# Fitting an antibody Fv to a plant ubiquitin-like domain

The surface this antibody covers has three main parts: a basic patch where a strand runs into a loop, a second loop carrying a leucine and a glutamate, and a hydrophobic tail at the C-terminus. The target is a ubiquitin-like domain-containing protein from Mesangiospermae, and the sequence may be just one domain of it.

Target sequence: MRKRLMQAMYIRVKRNKTTYFIQCDPTETTLSIKQKLHSLVDQPPGNQQLILLATTEVVLDDSKTLADQKVENDAVVALTLRKGFVLL

Starting Fv: VH: EVTLKESGPALVKPTQTLTLTCTFSGFSLTTDNVGVGWIRQPPGKALEWLANIAYNDKTFYNPSLKNRLTISKDTSKNQVVLTMTNMDPVDTATYYCARAGILRLAVWGQGTMVTVSS VL: DIQMTQSPSSLSASVGDRVTITCLASEDIDDALAWYQQKPGKAPKLLIYAADELESGVPSRFSGSGSGTDYTLTISSLQPEDFATYYCQQASSSPLTFGGGTKVEIK

Predicted complex (target, then binder):
Amino acid sequence: MRKRLMQAMYIRVKRNKTTYFIQCDPTETTLSIKQKLHSLVDQPPGNQQLILLATTEVVLDDSKTLADQKVENDAVVALTLRKGFVLL
Amino acid sequence: EVTLKESGPALVKPTQTLTLTCTFSGFSLTTDNVGVGWIRQPPGKALEWLANIAYNDKTFYNPSLKNRLTISKDTSKNQVVLTMTNMDPVDTATYYCARAGILRLAVWGQGTMVTVSS
Amino acid sequence: DIQMTQSPSSLSASVGDRVTITCLASEDIDDALAWYQQKPGKAPKLLIYAADELESGVPSRFSGSGSGTDYTLTISSLQPEDFATYYCQQASSSPLTFGGGTKVEIK
């Protein structure tokens, strides 16, 4: 009955038509997440930009933890290869 | 609750400068990762983006109007101001301000109609 | 500039119909696509952002899909309150650009 995932978190990283479910810990950095994505998307962390899709969109900082940036379990994160968004 | 409201003149003569103020509440341009944008819509026509100002003081302008637009903010008053020089009758439109995120214009004001006519 | 070509420019449909509106970008916009609903005399209201993310409080009959240059807004069962004009908007590069709009008329 009890799921092991209740003791850990995951995020949904979306790019185009693909969603990557990434198991992680709130104390992990954004860089750590990008390193997990490296082999999945065939792109090094330096080419990745992660955007938390919450009440307000936040570009995730490589050096900050998921918790510090209020990234919660089951969060939706967009993965882009573009730099510099027009609206902010 | 997030709200925005546009204010300014309803009638402007050709060549005059339009000044519009967006007064907002329910979010902070200093502590939230958001901005305020301006969009206009001529009667019966499509939406046209004008300018954004972000929490970090970055400004963004539609290049087709760049030399005519200035956007600024007064965070102590929760206001954003748009100035548009050399108004022409083709600039007649409803002008909206909106709370801007990275990927969306999430909340819009009711709009203010500006007519440019002699 | 990224051109947003919206089709159809108008349509008429009955309550309960499935309605599909398309938006074509002149180049890849990497899912940076939003959909807005505008009723006569009112400001636009955000429906969908990031191509397929439903804004809070928007009815689940609205959905977005697509990737790259081709995007679609779908209303699964049209309601009388869905009479409006719909706009897509790209947020990939400056200047922000909107589609020309699609007017949906309820019979």
């Amino acid at each position: 009955m009890r799921k092991r995932l209740m003791q850990a978190m995951y995020i949904r990283v979306k790019r185009n038509k693909t969603t990557y479910f990434i198991q992680c810990d709130p104390t992990e950095t954004t860089l750590s997440i990008k390193q997990k994505l490296h082999s999945l998307v065939d792109q090094p962390p330096g080419n990745q930009q992660l955007i938390l899709l919450a009440t307000t969109e936040v570009v995730l900082d490589d050096s900050k933890t998921l918790a510090d940036q209020k990234v919660e379990n089951d969060a939706v994160v967009a993965l882009t290869l573009r730099k510099g968004f027009v609206l902010l | 609750e997030v709200t925005l409201k546009e204010s300014g003149p309803a009638l402007v003569k050709p060549t005059q400068t339009l000044t519009l103020t967006c007064t907002f509440s329910g979010f902070s341009l200093t502590t939230d990762n958001v901005g305020v944008g301006w969009i206009r819509q001529p009667p019966g026509k499509a939406l046209e983006w004008l300018a954004n100002i972000a929490y970090n003081d970055k400004t963004f302008y539609n290049p087709s109007l760049k030399n005519r637009l200035t956007i600024s903010k007064d965070t102590s008053k929760n206001q954003v101001v748009l100035t548009m020089t050399n108004m022409d009758p083709v600039d007649t439109a409803t002008y909206y301000c909106a709370r801007a995120g990275i990927l969306r214009l999430a909340v819009w004001g009711q709009g203010t109609m500006v007519t440019v006519s002699s | 500039d990224i051109q947003m070509t919206q089709s159809p420019s108008s349509l008429s449909a009955s309550v309960g119909d499935r309605v599909t509106i398309t938006c074509l970008a002149s180049e890849d916009i990497d899912d940076a696509l939003a959909w807005y609903q505008q009723k006569p005399g009112k400001a636009p209201k955000l429906l969908i952002y990031a191509a397929d993310e439903l804004e809070s409080g928007v009815p689940s009959r609205f959905s977005g899909s697509g990737s790259g240059t081709d995007y679609t807004l779908t209303i699964s069962s049209l309601q009388p309150e869905d009479f409006a004009t719909y706009y897509c908007q790209q947020a990939s590069s400056s200047p922000l650009t909107f589609g020309g709009g699609t007017k949906v008329e309820i019979k």

Every structure and binding effect here is computed, not measured. Antibody residues are labelled heavy or light and numbered sequentially along each chain. Each design is made from, and compared with, the best one so far, called the working design.

## The target's glutamate loop and tail

The first design, heavy Ala54→Leu / light Glu53→Tyr, ranks worse than the start. Originally, heavy Ala54 in CDR-H2 rests against target Leu88, while light Glu53 in CDR-L2 forms a salt bridge with target Lys14 and touches target Leu53. The variant has no reliable pose, so neither substitution can be singled out.

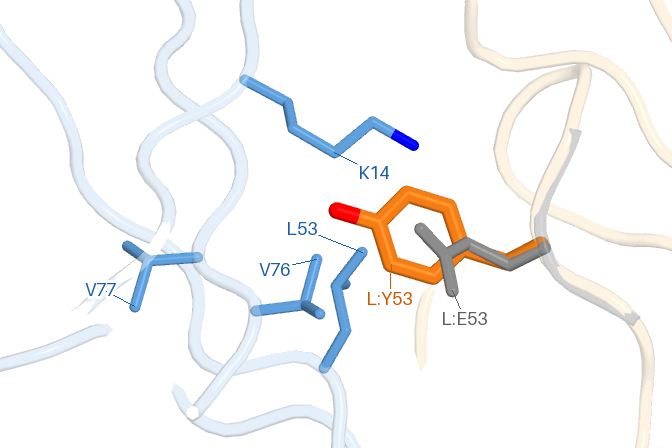
Light Glu53→Tyr laid onto the earlier pose near target Lys14, Leu53 and Val76, with the old side chain gray, the new one orange and target residues blue. Each close-up shows one of several predicted models, with close polar atoms joined by dashes; only those that persist from model to model count as bonds in the text.

Heavy Gly101→Arg / heavy Arg104→Tyr, both in CDR-H3, also ranks worse. Heavy Arg104 normally pairs with target Glu57 and hydrogen bonds to the backbone of target Ala54 and Thr55. Tyrosine lacks that charge, and arginine adds bulk where heavy Gly101 only grazes the target. Either could hurt, but the new contacts are uncertain.

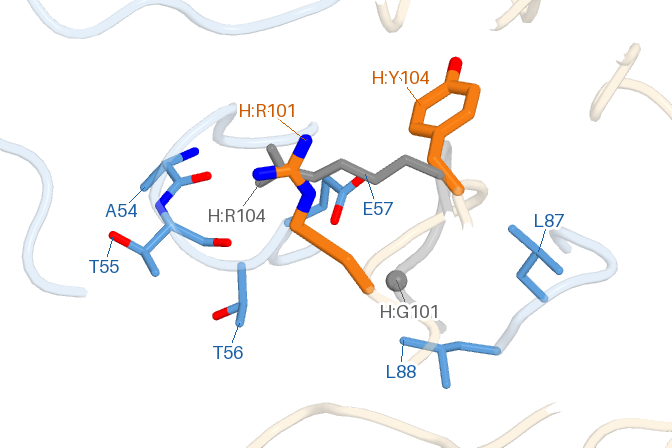
Heavy Gly101→Arg / heavy Arg104→Tyr overlaid on the earlier pose, with target Ala54, Thr55, Glu57 and Leu88.

In CDR-H1, heavy Asn33→Thr / heavy Val34→Leu gives a worse-ranking design. At the start, the asparagine skims the glutamate loop and the valine leans on target Thr56. Leucine may fit less well there, though no dependable pose supports that inference.

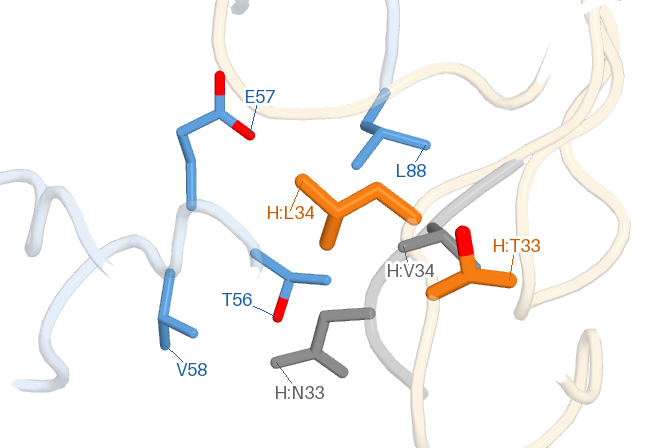
Heavy Asn33→Thr / heavy Val34→Leu placed on the earlier pose, beside target Thr56, Glu57 and Val58.

With heavy Leu103→Gly / light Ser94→Gln, the ranking is again worse. Heavy Leu103 lies against target Glu57 and bonds to it through its own backbone, while light Ser94 in CDR-L3 contacts target Val86. Glycine removes the side chain and could loosen CDR-H3, but the variant cannot be placed with confidence.

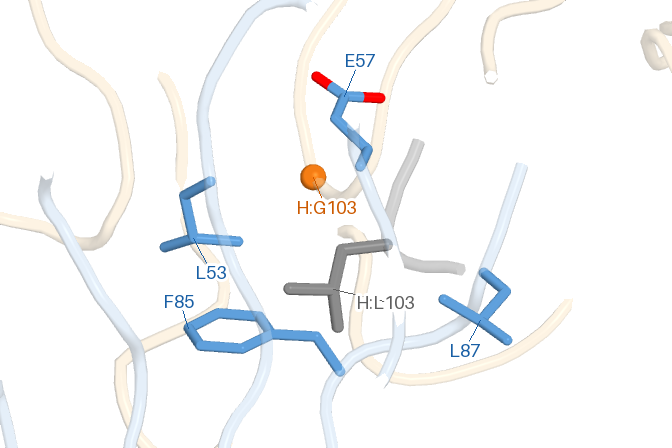
Heavy Leu103→Gly with target Leu53, Glu57, Phe85 and Leu87.

Heavy Ala100→Lys / light Ser94→Asn ranks far better and becomes the working design. The substituted residues' own contacts do not explain why: the lysine only brushes target Leu87 and Leu88, much as alanine brushed the latter, and the asparagine gives up serine's steady contact with target Val86.

Elsewhere, heavy Tyr55 now meets target Leu88, and the backbone of heavy Ile102 bonds to target Glu57. Heavy Asn52 and light Leu96 lose contacts with target Leu87, as does heavy Phe60 with target Val86. The pair may help by reseating the tail and CDR-H3.

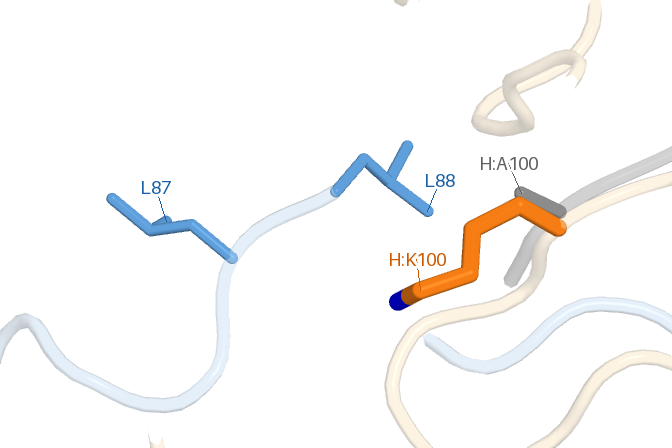
Heavy Ala100→Lys next to target Leu87 and Leu88.

## The light chain and the basic patch

The CDR-L1 design light Asp30→Tyr / light Asp31→Gly ranks far worse than the new working design. Light Asp30 forms a salt bridge with target Arg15, contacts target Thr80 and bonds to the backbone of target Leu81, whereas tyrosine scarcely reaches the threonine. Glycine drops the hydrogen bond from light Asp31 to the backbone of target Asn16, and heavy Ile102 loses its backbone bond too. Short acidic side chains appear well matched to this polar, positive surface.

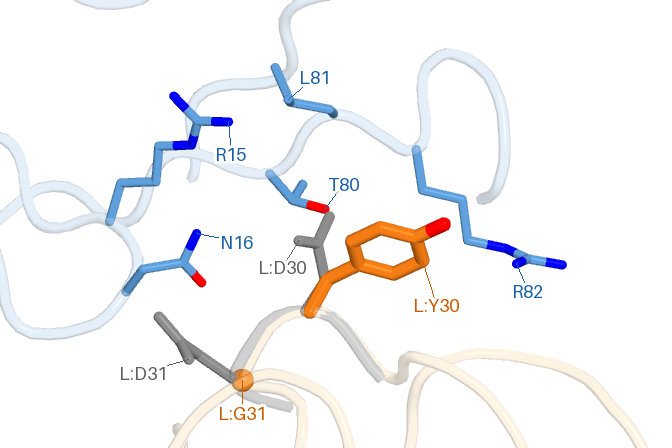
Light Asp30→Tyr / light Asp31→Gly facing target Arg15, Asn16, Thr80 and Leu81.

Combining heavy Asn33→Asp / light Glu53→Ile makes the ranking far worse. The aspartate keeps asparagine's faint contacts, but brings a negative charge near target Glu57. The isoleucine still touches target Leu53 and lies against target Lys14 without glutamate's salt bridge. Charge repulsion, a poorly suited isoleucine or both could be responsible.

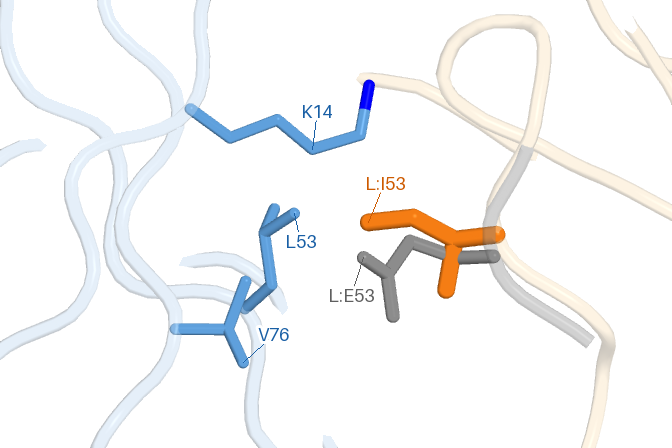
Light Glu53→Ile among target Lys14, Leu53 and Val76.

Light Asp31→Leu / light Glu55→Gln ranks worse. Leucine trades the hydrogen bond to the backbone of target Asn16 for packing against that residue and target Arg15. Light position 55 has no lasting contact either way, and the framework residues light Tyr49 and light Ser67 let go of target Leu53 and Lys17, respectively. Nonpolar contact seems a poor replacement for the aspartate's bond.

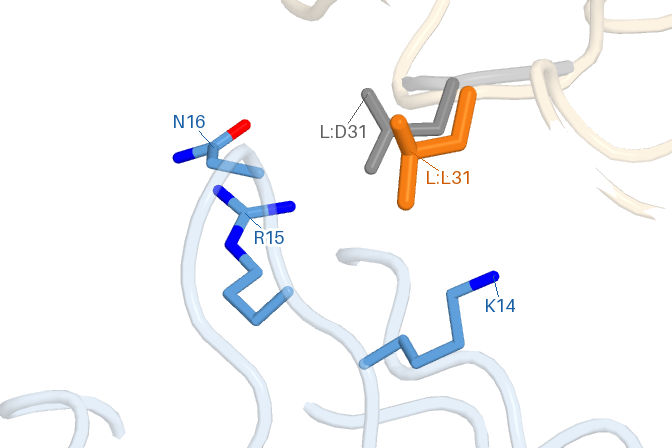
Light Asp31→Leu alongside target Lys14, Arg15 and Asn16.

## CDR-H3 and its surroundings

Heavy Ile102→Leu / light Ser93→Ile comes out worse in the ranking. Heavy Ile102 spans target Ile51, the glutamate loop and the tail. Leucine still touches loop and tail, but loses the backbone bond to target Glu57 and cedes target Ile51 to heavy Leu103. Isoleucine's branching near the backbone may hold CDR-H3 in a more suitable shape. Light position 93 goes from no steady contact to grazing target Lys83, and could also contribute.

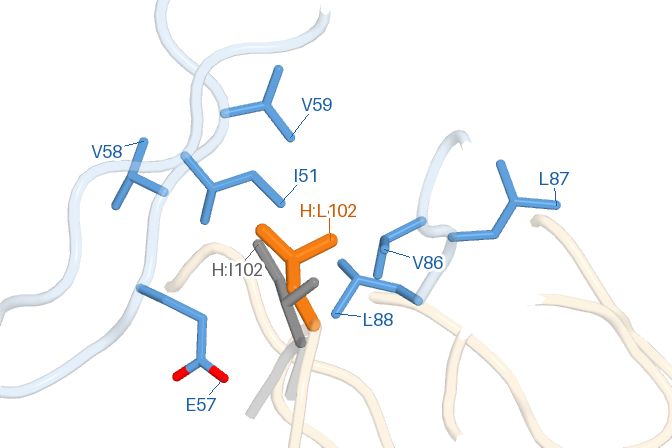
Heavy Ile102→Leu with target Ile51, Glu57, Val59 and Leu88.

The design carrying light Tyr49→Val / light Ser93→Arg ranks far worse. Tyrosine covers target Leu53, while the shorter valine only skims target Glu57. Light Glu53 also leaves target Leu53, and heavy Arg104 loses its bond to target Thr55. The new arginine makes only glancing contact with the tail, where serine had no steady partner. Uncovering the target's leucine is a plausible cost, although both designs that replace light Ser93 fare poorly.

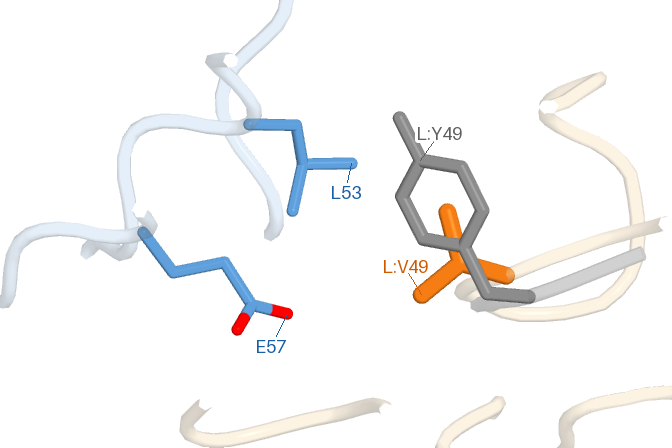
Light Tyr49→Val near target Leu53 and Glu57.

For heavy Gly35→Ala / heavy Gly101→Arg, the ranking is far worse. Both glycines sit just within reach of target Leu88, and the variant yields no trustworthy pose. Glycine allows tight spacing and unusual backbone angles, so a side chain at either site may distort the loops.

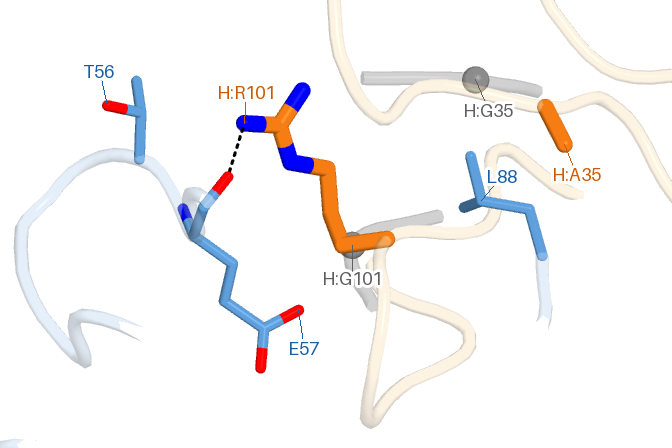
Heavy Gly35→Ala / heavy Gly101→Arg with target Thr56, Glu57 and Leu88.

Heavy Phe60→His / light Glu53→Tyr ranks better, and both substitutions join the working design. Where phenylalanine simply rests on target Leu88, histidine's polar ring hydrogen bonds to that residue's backbone. Tyrosine gives up the salt bridge with target Lys14 and lies across target Leu53 and Val76, a hydrophobic surface suited to an aromatic ring. Heavy Leu103 also gains target Ile51, while light Tyr49 stops packing against target Leu53, and heavy Arg104 against target Glu57.

The salt bridge from light Glu53 is therefore dispensable in this setting. The same tyrosine appears in the first design, with a different partner and background, so the gain cannot be assigned to it alone.

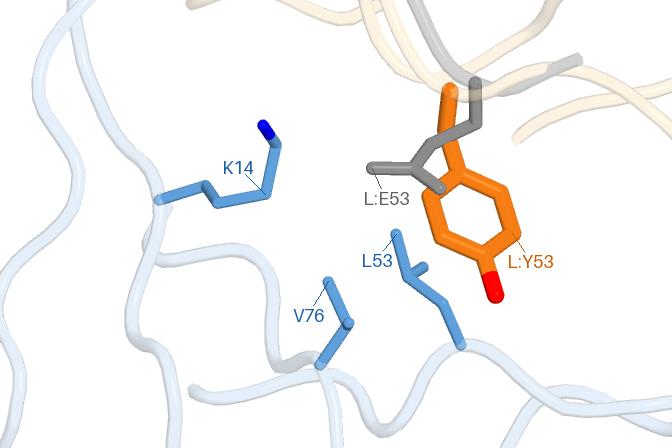
Light Glu53→Tyr beside target Lys14, Leu53 and Val76.

Against this working design, heavy Val34→Met / heavy Gly101→Val ranks far worse. The original valine lightly touches target Thr56 and Leu88, and the glycine target Glu57 and Leu88. With no reliable pose for the variant, crowding by the larger side chains is only a guess.

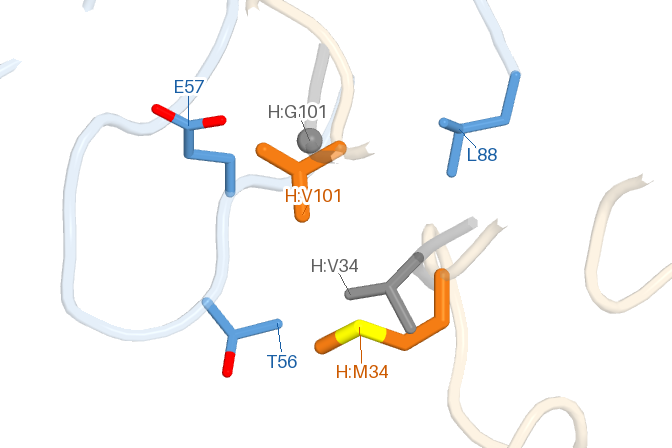
Heavy Val34→Met / heavy Gly101→Val near target Thr56, Glu57 and Leu88.

Heavy Ile102→Lys / light Ser92→Arg ranks worse. Lysine keeps the backbone bond to target Glu57 and the tail contacts, but packs against target Val59 instead of target Ile51 and Glu57. Light Ser92 pairs backbone to backbone with target Val86, whereas arginine bonds to target Gly84. Heavy His60 loses its bond to the tail, though heavy Arg104 and light Tyr49 regain contacts. Long, charged side chains may unsettle this largely hydrophobic region.

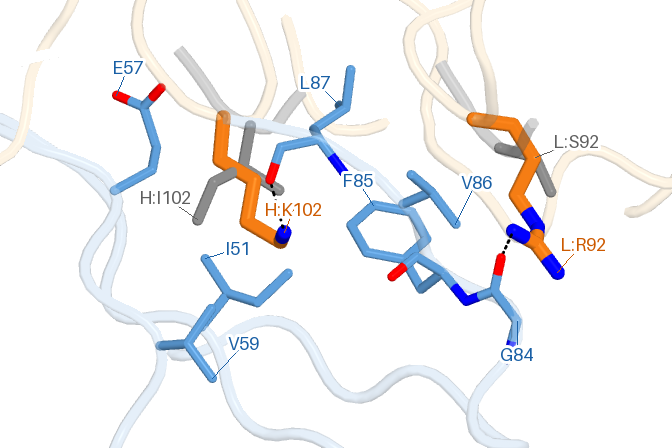
Heavy Ile102→Lys / light Ser92→Arg with target Ile51, Glu57, Val59, Gly84 and Val86.

Heavy Gly101→Arg / light Asn94→Lys produces a far worse ranking. In the working design, the asparagine has settled against target Val86, and the glycine just reaches target Glu57 and Leu88. The variant's contacts cannot be established. Every design replacing heavy Gly101 lacks a dependable pose, which suggests a need for glycine, although each also carries another substitution.

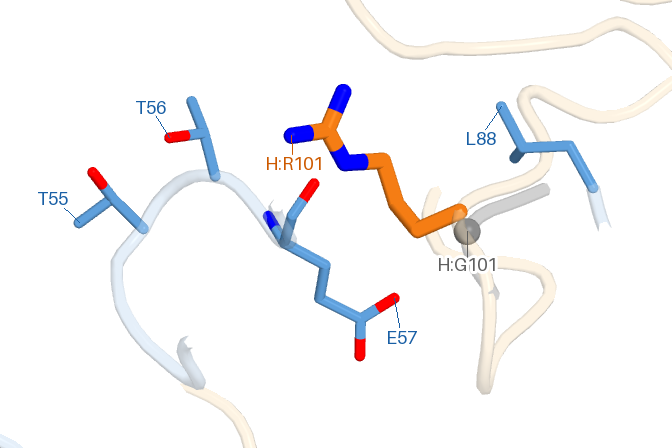
Heavy Gly101→Arg beside target Thr55, Thr56, Glu57 and Leu88.

## The interface as a whole

The best design carries heavy Phe60→His / heavy Ala100→Lys / light Glu53→Tyr / light Ser94→Asn. It ranks far better than the start, and its interface is confidently predicted.

Final Fv: VH: EVTLKESGPALVKPTQTLTLTCTFSGFSLTTDNVGVGWIRQPPGKALEWLANIAYNDKTHYNPSLKNRLTISKDTSKNQVVLTMTNMDPVDTATYYCARKGILRLAVWGQGTMVTVSS VL: DIQMTQSPSSLSASVGDRVTITCLASEDIDDALAWYQQKPGKAPKLLIYAADYLESGVPSRFSGSGSGTDYTLTISSLQPEDFATYYCQQASSNPLTFGGGTKVEIK

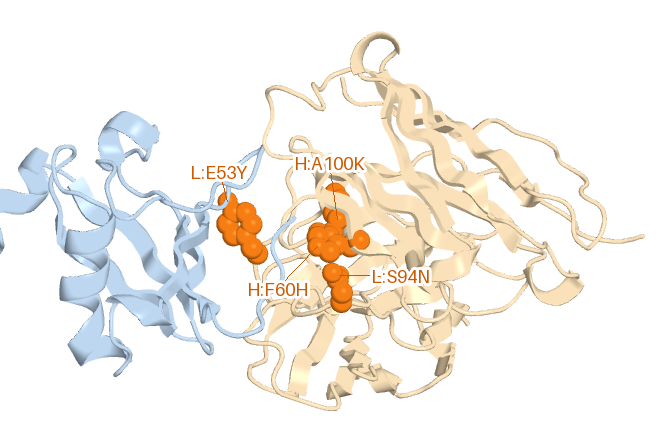
The final complex, with the target pale blue, the binder pale orange and side chains that differ from the start as orange spheres.

At the centre, the predictions favor hydrophobic heavy Ile102 and heavy Leu103, which join target Ile51 to the tail while their backbones bond to target Glu57. Heavy Arg104 supplies that glutamate's countercharge and bonds to its loop.

Along the tail, they favor packing combined with hydrogen bonds to the target's backbone. Heavy Tyr55, light Ala32 and light Asn94 lie against target Leu88, Phe85 and Val86, respectively. Heavy His60, heavy Lys100 and light Ser92 bond to target Leu88, Leu87 and Val86, in that order.

At the basic patch, they favor aspartates at light positions 30, 31 and 52, facing target Arg15, Asn16 and Lys14, with aromatic light Tyr53 on the hydrophobic surface next door.

The cautions all rest on paired substitutions, but the predictions argue against adding a side chain at heavy Gly101, enlarging heavy Val34, replacing heavy residues 102 to 104, shrinking light Tyr49 or removing the aspartates at light positions 30 and 31.